# An antibody Fv against the myosin-IXb Ras-associating domain

The target is the Ras-associating domain of human unconventional myosin-IXb.

Target sequence: AAYHLHIYPQLSTTESQASCRVTATKDSTTSDVIKDAIASLRLDGTKCYVLVEVKESGGEEWVLDANDSPVHRVLLWPRRAQDEHPQEDGYYFLLQERNA

Starting Fv, numbered sequentially along each chain: VH: QVQLVQSGAEVKKPGSSVKVSCKASGYTLNYRSLSWVRQAPGQGLEYLGYINTIRDSTNYNDKFKGRVTITADKSTSTAYMELSSLRSEDTAVYYCARYGGVRGREQTAVWGQGTMVTVSS VL: DVVMTQSPLSLPVTLGQPASISCRSSQSLLDNYGDNSLYWFQQRPGQSPRRLIYKGSNRDSGVPDRFSGSGSGTDFTLKISRVEAEDVGVYYCMQTLELPNTFGQGTKLEIK

Structure prediction before any mutation:
């Protein structure tokens, strides 16, 4: 099944960019999702990026390994947080520049 | 390093409002979330709410819903907490705090220095 | 709301001796990842809170190794292996599982 992942950029620029949606499956890797996010956001593909899972209620962040499955992470979120329109639970993904 | 610097102490009359500022410095201009917590004299800590400037969302403790408003100005990296209809029971030190927000494996928690708000006739 | 209950509320300790503070939650703080959604904070007199422990057992950067956190689910413990003068203050547990975040009542540690 296909999932729509909502990716929020947090980059080195001084201004926020619009978020994007990336279509992924259980077989999609972090690297796949980053590649699609770079294309969708029209980012510099020569830079290195990481995908970060956030739990707002505790201010917790986890950098996903390149071979992790972001869809498998979403399936661990509370059911309400898995909606296309995230709830107050505050689970989401950030795209960050490595070493930034 | 990240720092959270709050506005100075305030003395207010019952029924008025107070607006406390919290300026972030040290790295990125955006805060993903910033929480507000208060501590009445000699008492424990109490969560008021938070704001997430990346997702443009807020959350308020139902205890204070309707009296607390949390906003942010991204251009100045400053968040604000306004508490209306003040009562003497609102006398407390008000803190802004960030839970996590460092890239990599784990987050660094940062608390502002606190703002004493005294409500008296 | 998740209720957090600390004991003892007052903890006088002889310098150099161990200290132990208990925190119990009204529901399991274990999340779907298997992590405990529990922080410990220290508040020295006249200062802002400082995080000591995250996810039940992990020391924050710059926290001395004499501080340790343990426990899982509903029962958590903060231990100080050898209490030093600078450890005086109030210690709080806080759950991060749900909003509103909630704190224990605090444990005041004093040197006797």

Every structure and binding outcome here comes from computation rather than experiment.

## The heavy-chain loops and light position 37

The first mutant carries heavy Arg55Ile. The arginine lies against target Tyr8 and Tyr92 and forms a salt bridge with Glu56. Relative to the starting design, the change makes the predicted interaction stronger, and this mutant becomes the running best. Isoleucine keeps both tyrosine contacts without the salt bridge. Heavy Ser33 now hydrogen-bonds to target Glu56 and light Asp31 pairs with target Lys55, so the gain may come from the surrounding interface resettling.

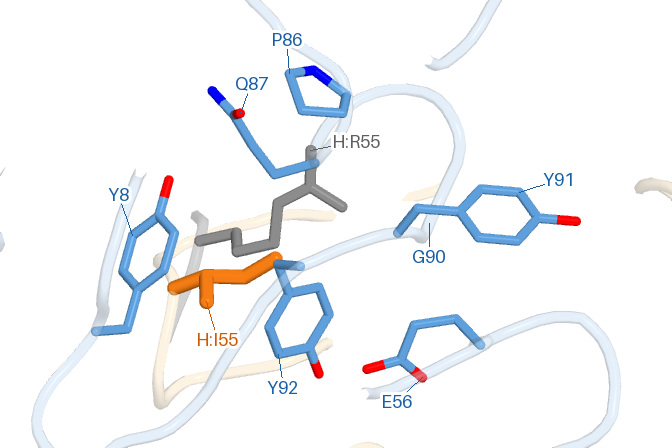
Heavy Arg55Ile, old side chain in gray and new in orange, with target residues including Tyr8, Glu56 and Tyr92 in blue. Throughout, dashed lines are the polar contacts of just the one model drawn; the description keeps to bonds found in a majority of the models.

Next come heavy Asn52Asp, heavy Gly101Val and light Ser37Asp. The asparagine hydrogen-bonds to target Glu56 and Tyr92, the glycine grazes target Gly58 to Glu60, and the serine hydrogen-bonds to target Lys55. The mutant's computed effect on binding is a slight improvement, and all three changes carry forward. Heavy Val101 rests on target Glu60 and pairs backbones with Glu61, while light Asp37 forms a salt bridge with target Lys55. Repulsion may limit the gain, since heavy Asp52 sits near target Glu56 and light Asp37 near target Glu60.

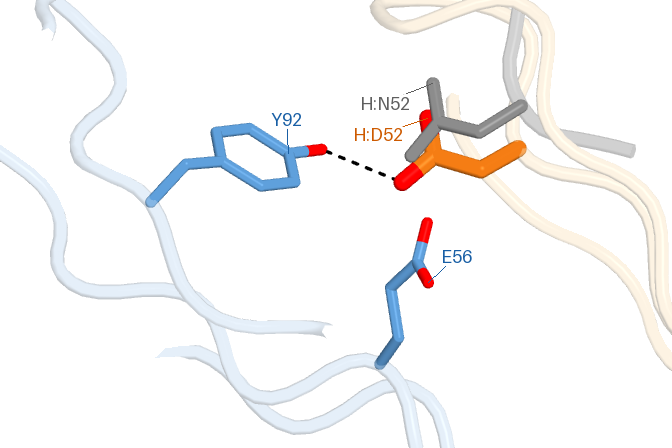
Heavy Asn52Asp beside target Glu56 and Tyr92.

Heavy Gly100Arg replaces a CDR-H3 glycine whose backbone bonds to that of target Gly58. Once it is made, the binder is expected to grip about as tightly as the running best, which stays unchanged. The new arginine forms a salt bridge with target Glu61 while heavy Arg32 loses its own, suggesting an even trade.

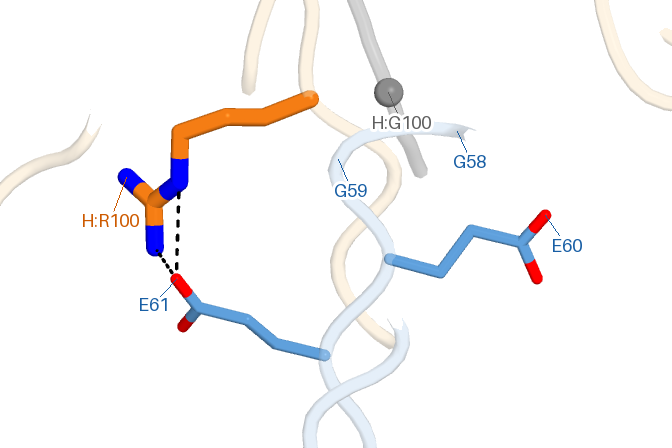
Heavy Gly100Arg with target Gly58 through Glu61.

Heavy Arg32Tyr, heavy Arg103Ile and light Asp37Tyr are tried together. Heavy Arg32 pairs with target Glu61 and contacts Val54, Tyr92 and Leu94. Heavy Arg103 meets target Trp62 and the Glu61 backbone, and light Asp37 pairs with target Lys55. Relative to the running best, these changes make the predicted interaction far weaker, and they are dropped. The binder cannot be placed reliably, so the removal of salt bridges is only a possible cause.

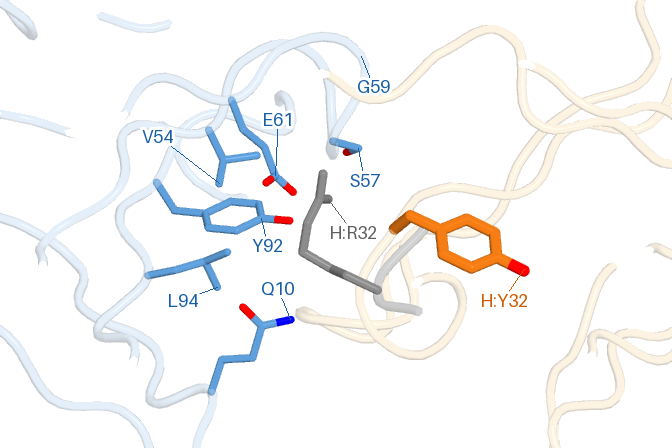
Heavy Arg32Tyr with target Val54, Glu61, Tyr92 and Leu94.

Another mutant combines heavy Ile55Leu, heavy Tyr99Thr and light Asp37Tyr. The isoleucine touches target Tyr8, Glu56 and Tyr92, the tyrosine covers target Gly58, and the aspartate pairs with target Lys55. The modelled effect is a large reduction in binding, and nothing is kept. Again there is no dependable pose. Light Asp37Tyr, shared with the previous mutant, is a suspect but is never tested alone.

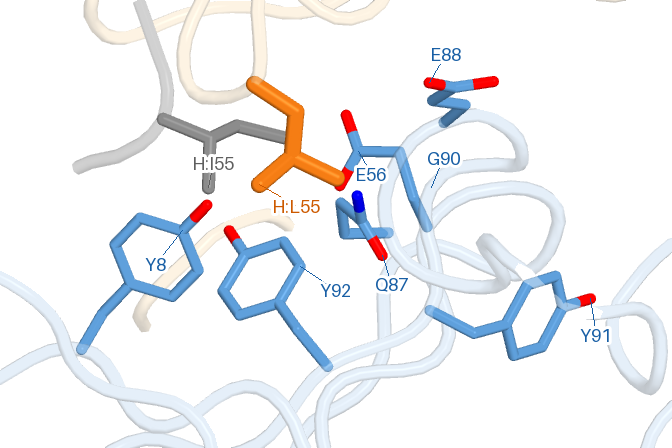
Heavy Ile55Leu near target Tyr8, Glu56 and Tyr92.

Heavy Arg103His alters the residue that lies on target Trp62 and bonds to the Glu61 backbone. With it, the predicted grip is about as tight as before, and the running best stands. Histidine preserves both contacts and adds a hydrogen bond to target Glu60, so this position apparently does not require arginine.

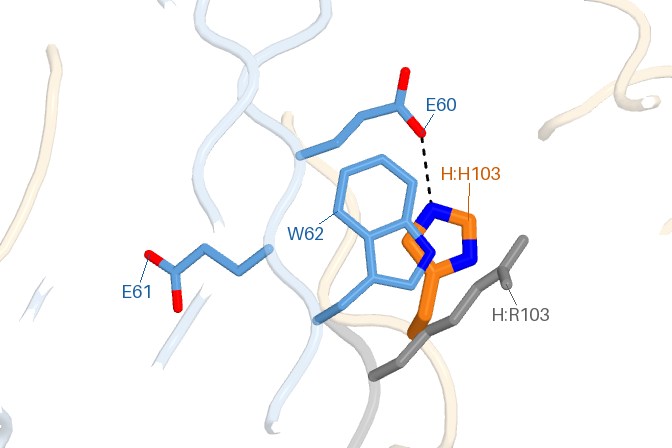
Heavy Arg103His with target Glu60, Glu61 and Trp62.

## Around target Tyr8 and Tyr92

Heavy Arg32Gly and Arg105Leu now accompany the reversion heavy Ile55Arg. Beforehand, heavy Arg32 contacts target Val54, Glu61, Tyr92 and Leu94, heavy Arg105 presses against target Arg98, and heavy Ile55 touches target Tyr8, Glu56 and Tyr92. Relative to the running best, the changes make the computed interaction stronger, and all three carry forward.

Heavy Arg55 regains its salt bridge with target Glu56 and bonds to the Gln87 backbone. Heavy Leu105 makes no lasting contact but removes a close pair of positive charges. Heavy Gly32 only brushes target Tyr92, perhaps leaving room for the new hydrogen bonds from heavy Asn30 to target Gln10 and heavy Ser33 to target Glu56. The credit cannot be assigned to one change.

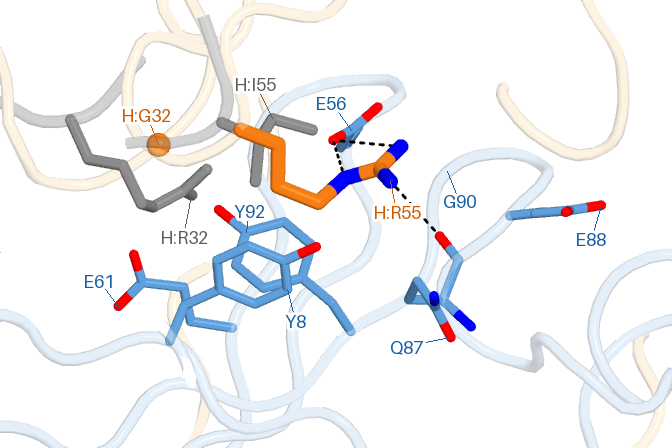
Heavy Ile55Arg and Arg32Gly with target Tyr8, Glu56, Glu61, Gln87 and Tyr92.

Heavy Tyr31Ser, Asp52Asn and Ile54Leu follow. The tyrosine skims target Gln10 and Glu61, the aspartate contacts target Glu56 and Tyr92, and the isoleucine nestles among target Tyr8, Gln10, Tyr92 and Leu94. What this mutant does to predicted binding is reduce it, so it is set aside. Heavy Asn52 replaces repulsion with a hydrogen bond to target Glu56, but heavy Leu54 hardly reaches the target strands. Lost packing plausibly outweighs the relief of charge.

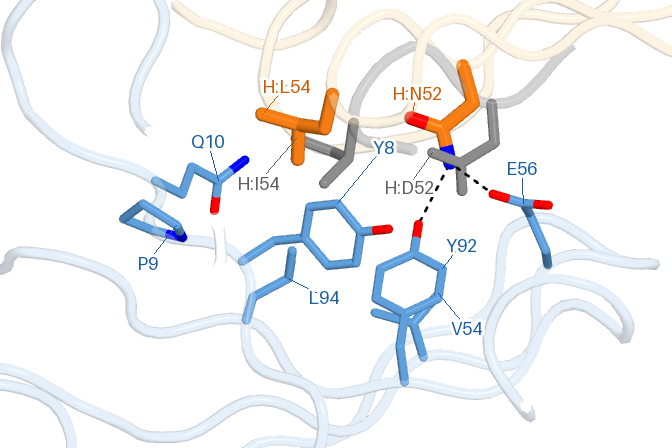
Heavy Asp52Asn and Ile54Leu with target Tyr8, Gln10, Glu56, Tyr92 and Leu94.

## The target helix and heavy position 55

Heavy Arg55Ile is combined with light Asn32Thr and Tyr33His. The arginine contacts target Tyr8, Glu56, Gln87 and Tyr92. The asparagine bonds to the target Leu76 backbone, while the tyrosine lies on target Arg73 and Leu76 in the helix and hydrogen-bonds to Glu53 and Trp77. Once these changes are made, the binder is expected to grip more loosely than the running best, and they are dropped. Both new light-chain residues hydrogen-bond to target Arg73, but their contacts with Leu76 and Trp77 disappear. That loss may add to the cost of removing the heavy Arg55 salt bridge.

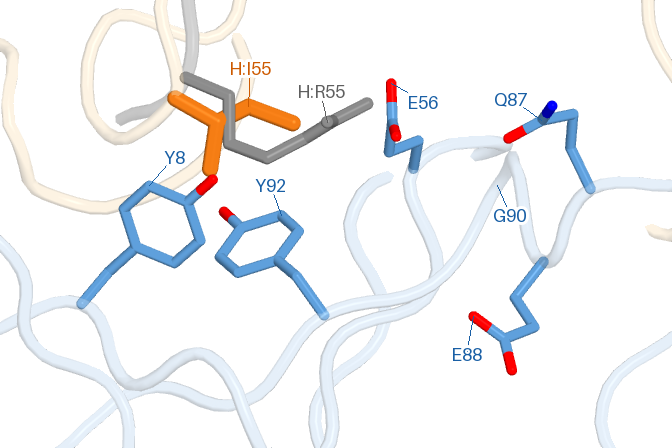
Heavy Arg55Ile with target Tyr8, Glu56, Gln87 and Tyr92.

The next mutant carries heavy Arg103Phe, light Tyr33Met and light Leu97Glu. The arginine meets target Glu61 and Trp62, the tyrosine sits on the helix, and the leucine grazes target Lys55. Relative to the running best, the modelled interaction is weaker, and none is retained. Heavy Phe103 still covers target Trp62, and light Glu97 remains peripheral. Light Met33 packs against the helix but loses the hydrogen bonds to target Glu53 and Trp77, a likely cost.

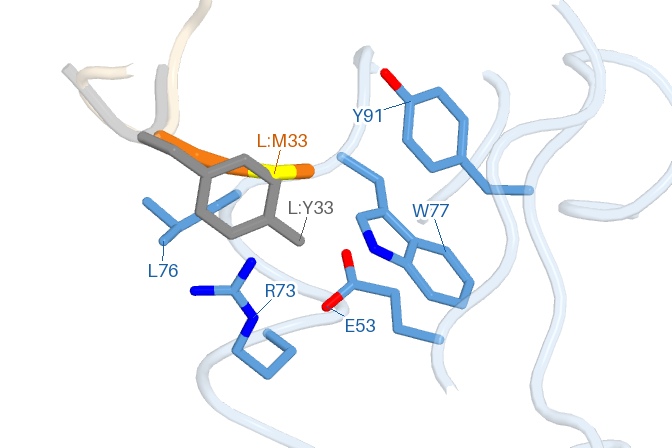
Light Tyr33Met among target Glu53, Arg73, Leu76, Trp77 and Tyr91.

Heavy Arg55Ile is then tried alone, replacing the arginine that spans target Tyr8, Glu56, Gln87 and Tyr92. Its predicted effect is a slight reduction in binding, so arginine stays. Isoleucine keeps the tyrosine packing but gives up the salt bridge and the bond to target Gln87. The same change helps the starting design, so context seems to decide. Perhaps heavy Asp52, near target Glu56, now makes a positive neighbor more useful.

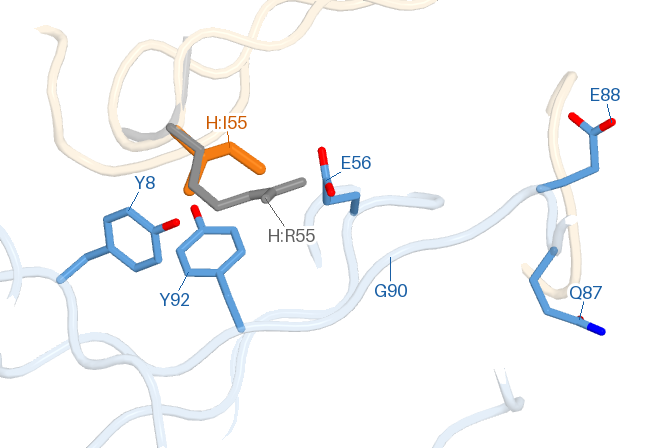
Heavy Arg55Ile beside target Tyr8, Glu56, Gln87 and Tyr92.

## The target's Glu56–Gly58 loop and its surroundings

Heavy Tyr50Asn, Ile54Trp and Tyr99Leu come together. Heavy Tyr50 contacts target Glu56 and Ser57, heavy Ile54 fills the patch around target Tyr92, and heavy Tyr99 covers target Gly58. With these changes, the computed grip is far looser than that of the running best, and the mutant is discarded. The asparagine and leucine scarcely reach the loop, and the tryptophan packs only against target Gln10 and Leu94. Losing aromatic cover over the loop probably contributes.

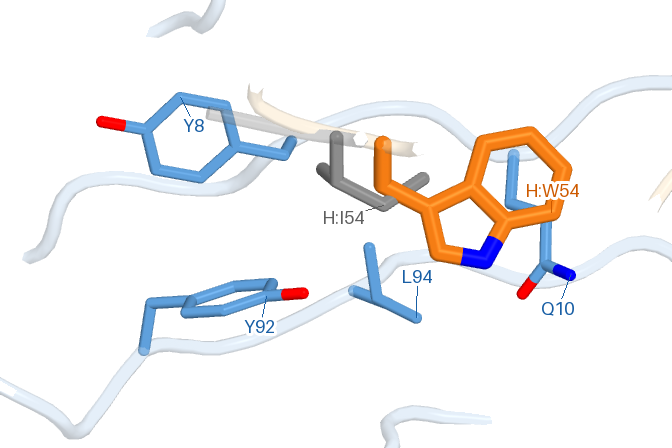
Heavy Ile54Trp with target Tyr8, Gln10, Tyr92 and Leu94.

Heavy Arg98Asn joins light Tyr33Asp and Asp37Thr. The arginine pairs with target Glu61 and bonds to the Gly59 backbone, the tyrosine contacts the helix and target Glu53 and Trp77, and the aspartate pairs with target Lys55. Relative to the running best, the predicted interaction is far weaker, and the changes are dropped. No reliable pose emerges to explain this, though removing salt bridges and placing an acid near target Glu53 could both hurt.

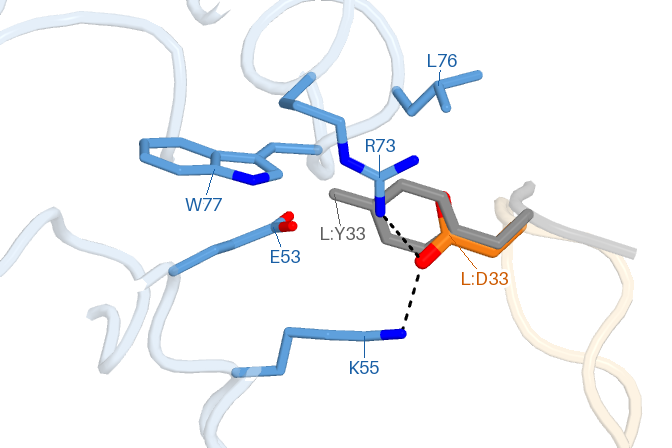
Light Tyr33Asp with target Glu53, Lys55, Arg73, Leu76 and Trp77.

Heavy Ile54Gln and Tyr99Thr are tried with light Thr96Ser. The isoleucine occupies the target Tyr92 patch, the tyrosine lies on target Gly58, and the threonine bonds to target Lys55 and Glu60. The modelled effect is a large drop in binding, and the running best stands. Heavy Gln54 keeps most of the packing, but heavy Thr99 falls almost out of contact and light Ser96 loses the bond to target Glu60. Every mutant replacing heavy Tyr99 fares much worse, which suggests the ring matters, although none isolates it.

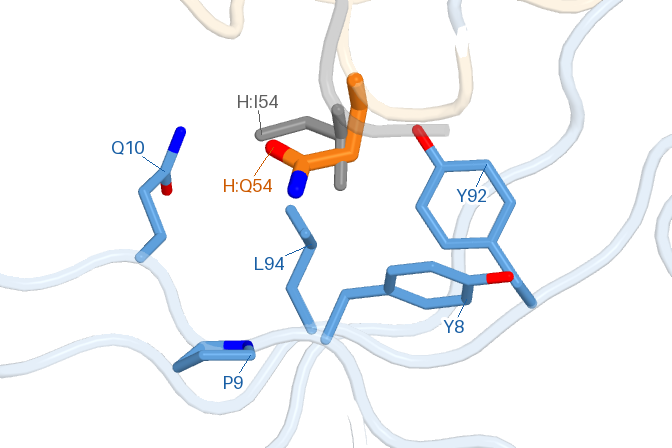
Heavy Ile54Gln with target Tyr8, Gln10, Tyr92 and Leu94.

Light Leu99Gly removes a CDR-L3 side chain resting on target Ser57. Once it is made, the binder is expected to grip more loosely than the running best, so leucine stays. Glycine makes no stable contact, and heavy CDR-H3 contacts with target Gly59 to Glu61 also slip. The leucine probably helps seat the loop between the two chains.

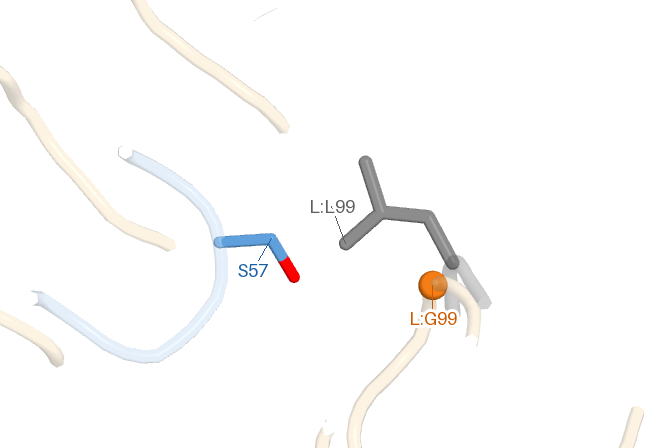
Light Leu99Gly beside target Ser57.

## The whole interface

The best design overall carries heavy Arg32Gly, Asn52Asp, Gly101Val and Arg105Leu, plus light Ser37Asp, with heavy position 55 back at arginine. It is predicted to bind far better than the start, and its interface is modelled with confidence.

Final sequence: VH: QVQLVQSGAEVKKPGSSVKVSCKASGYTLNYGSLSWVRQAPGQGLEYLGYIDTIRDSTNYNDKFKGRVTITADKSTSTAYMELSSLRSEDTAVYYCARYGVVRGLEQTAVWGQGTMVTVSS VL: DVVMTQSPLSLPVTLGQPASISCRSSQSLLDNYGDNDLYWFQQRPGQSPRRLIYKGSNRDSGVPDRFSGSGSGTDFTLKISRVEAEDVGVYYCMQTLELPNTFGQGTKLEIK

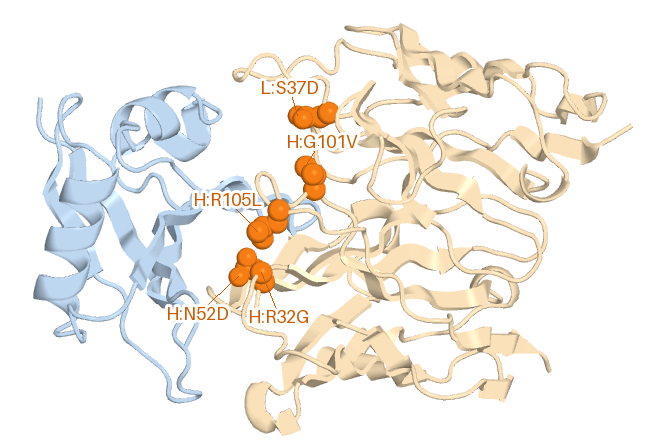
The final complex, with the target pale blue, the binder pale orange and side chains that differ from the start as orange spheres.

The predictions favor enclosing the target's Glu56–Gly58 loop with aromatic heavy Tyr50 and Tyr99 and aliphatic light Leu99, of which only the leucine is tested alone. On the patch around target Tyr8 and Tyr92, they favor branched, hydrophobic heavy Ile54 and, narrowly in this background, heavy Arg55. At the helix they favor light Tyr33, which both packs and hydrogen-bonds.

The favored design also matches charges, with light Asp37 facing target Lys55 and heavy Arg98 facing target Glu61. Heavy Val101 and Arg103 pair backbones with target Glu61, and histidine serves about as well at heavy 103. Mostly from combined changes, the predictions argue against shrinking the side chains around the loop, removing those salt bridges, or placing a positive charge beside target Arg98.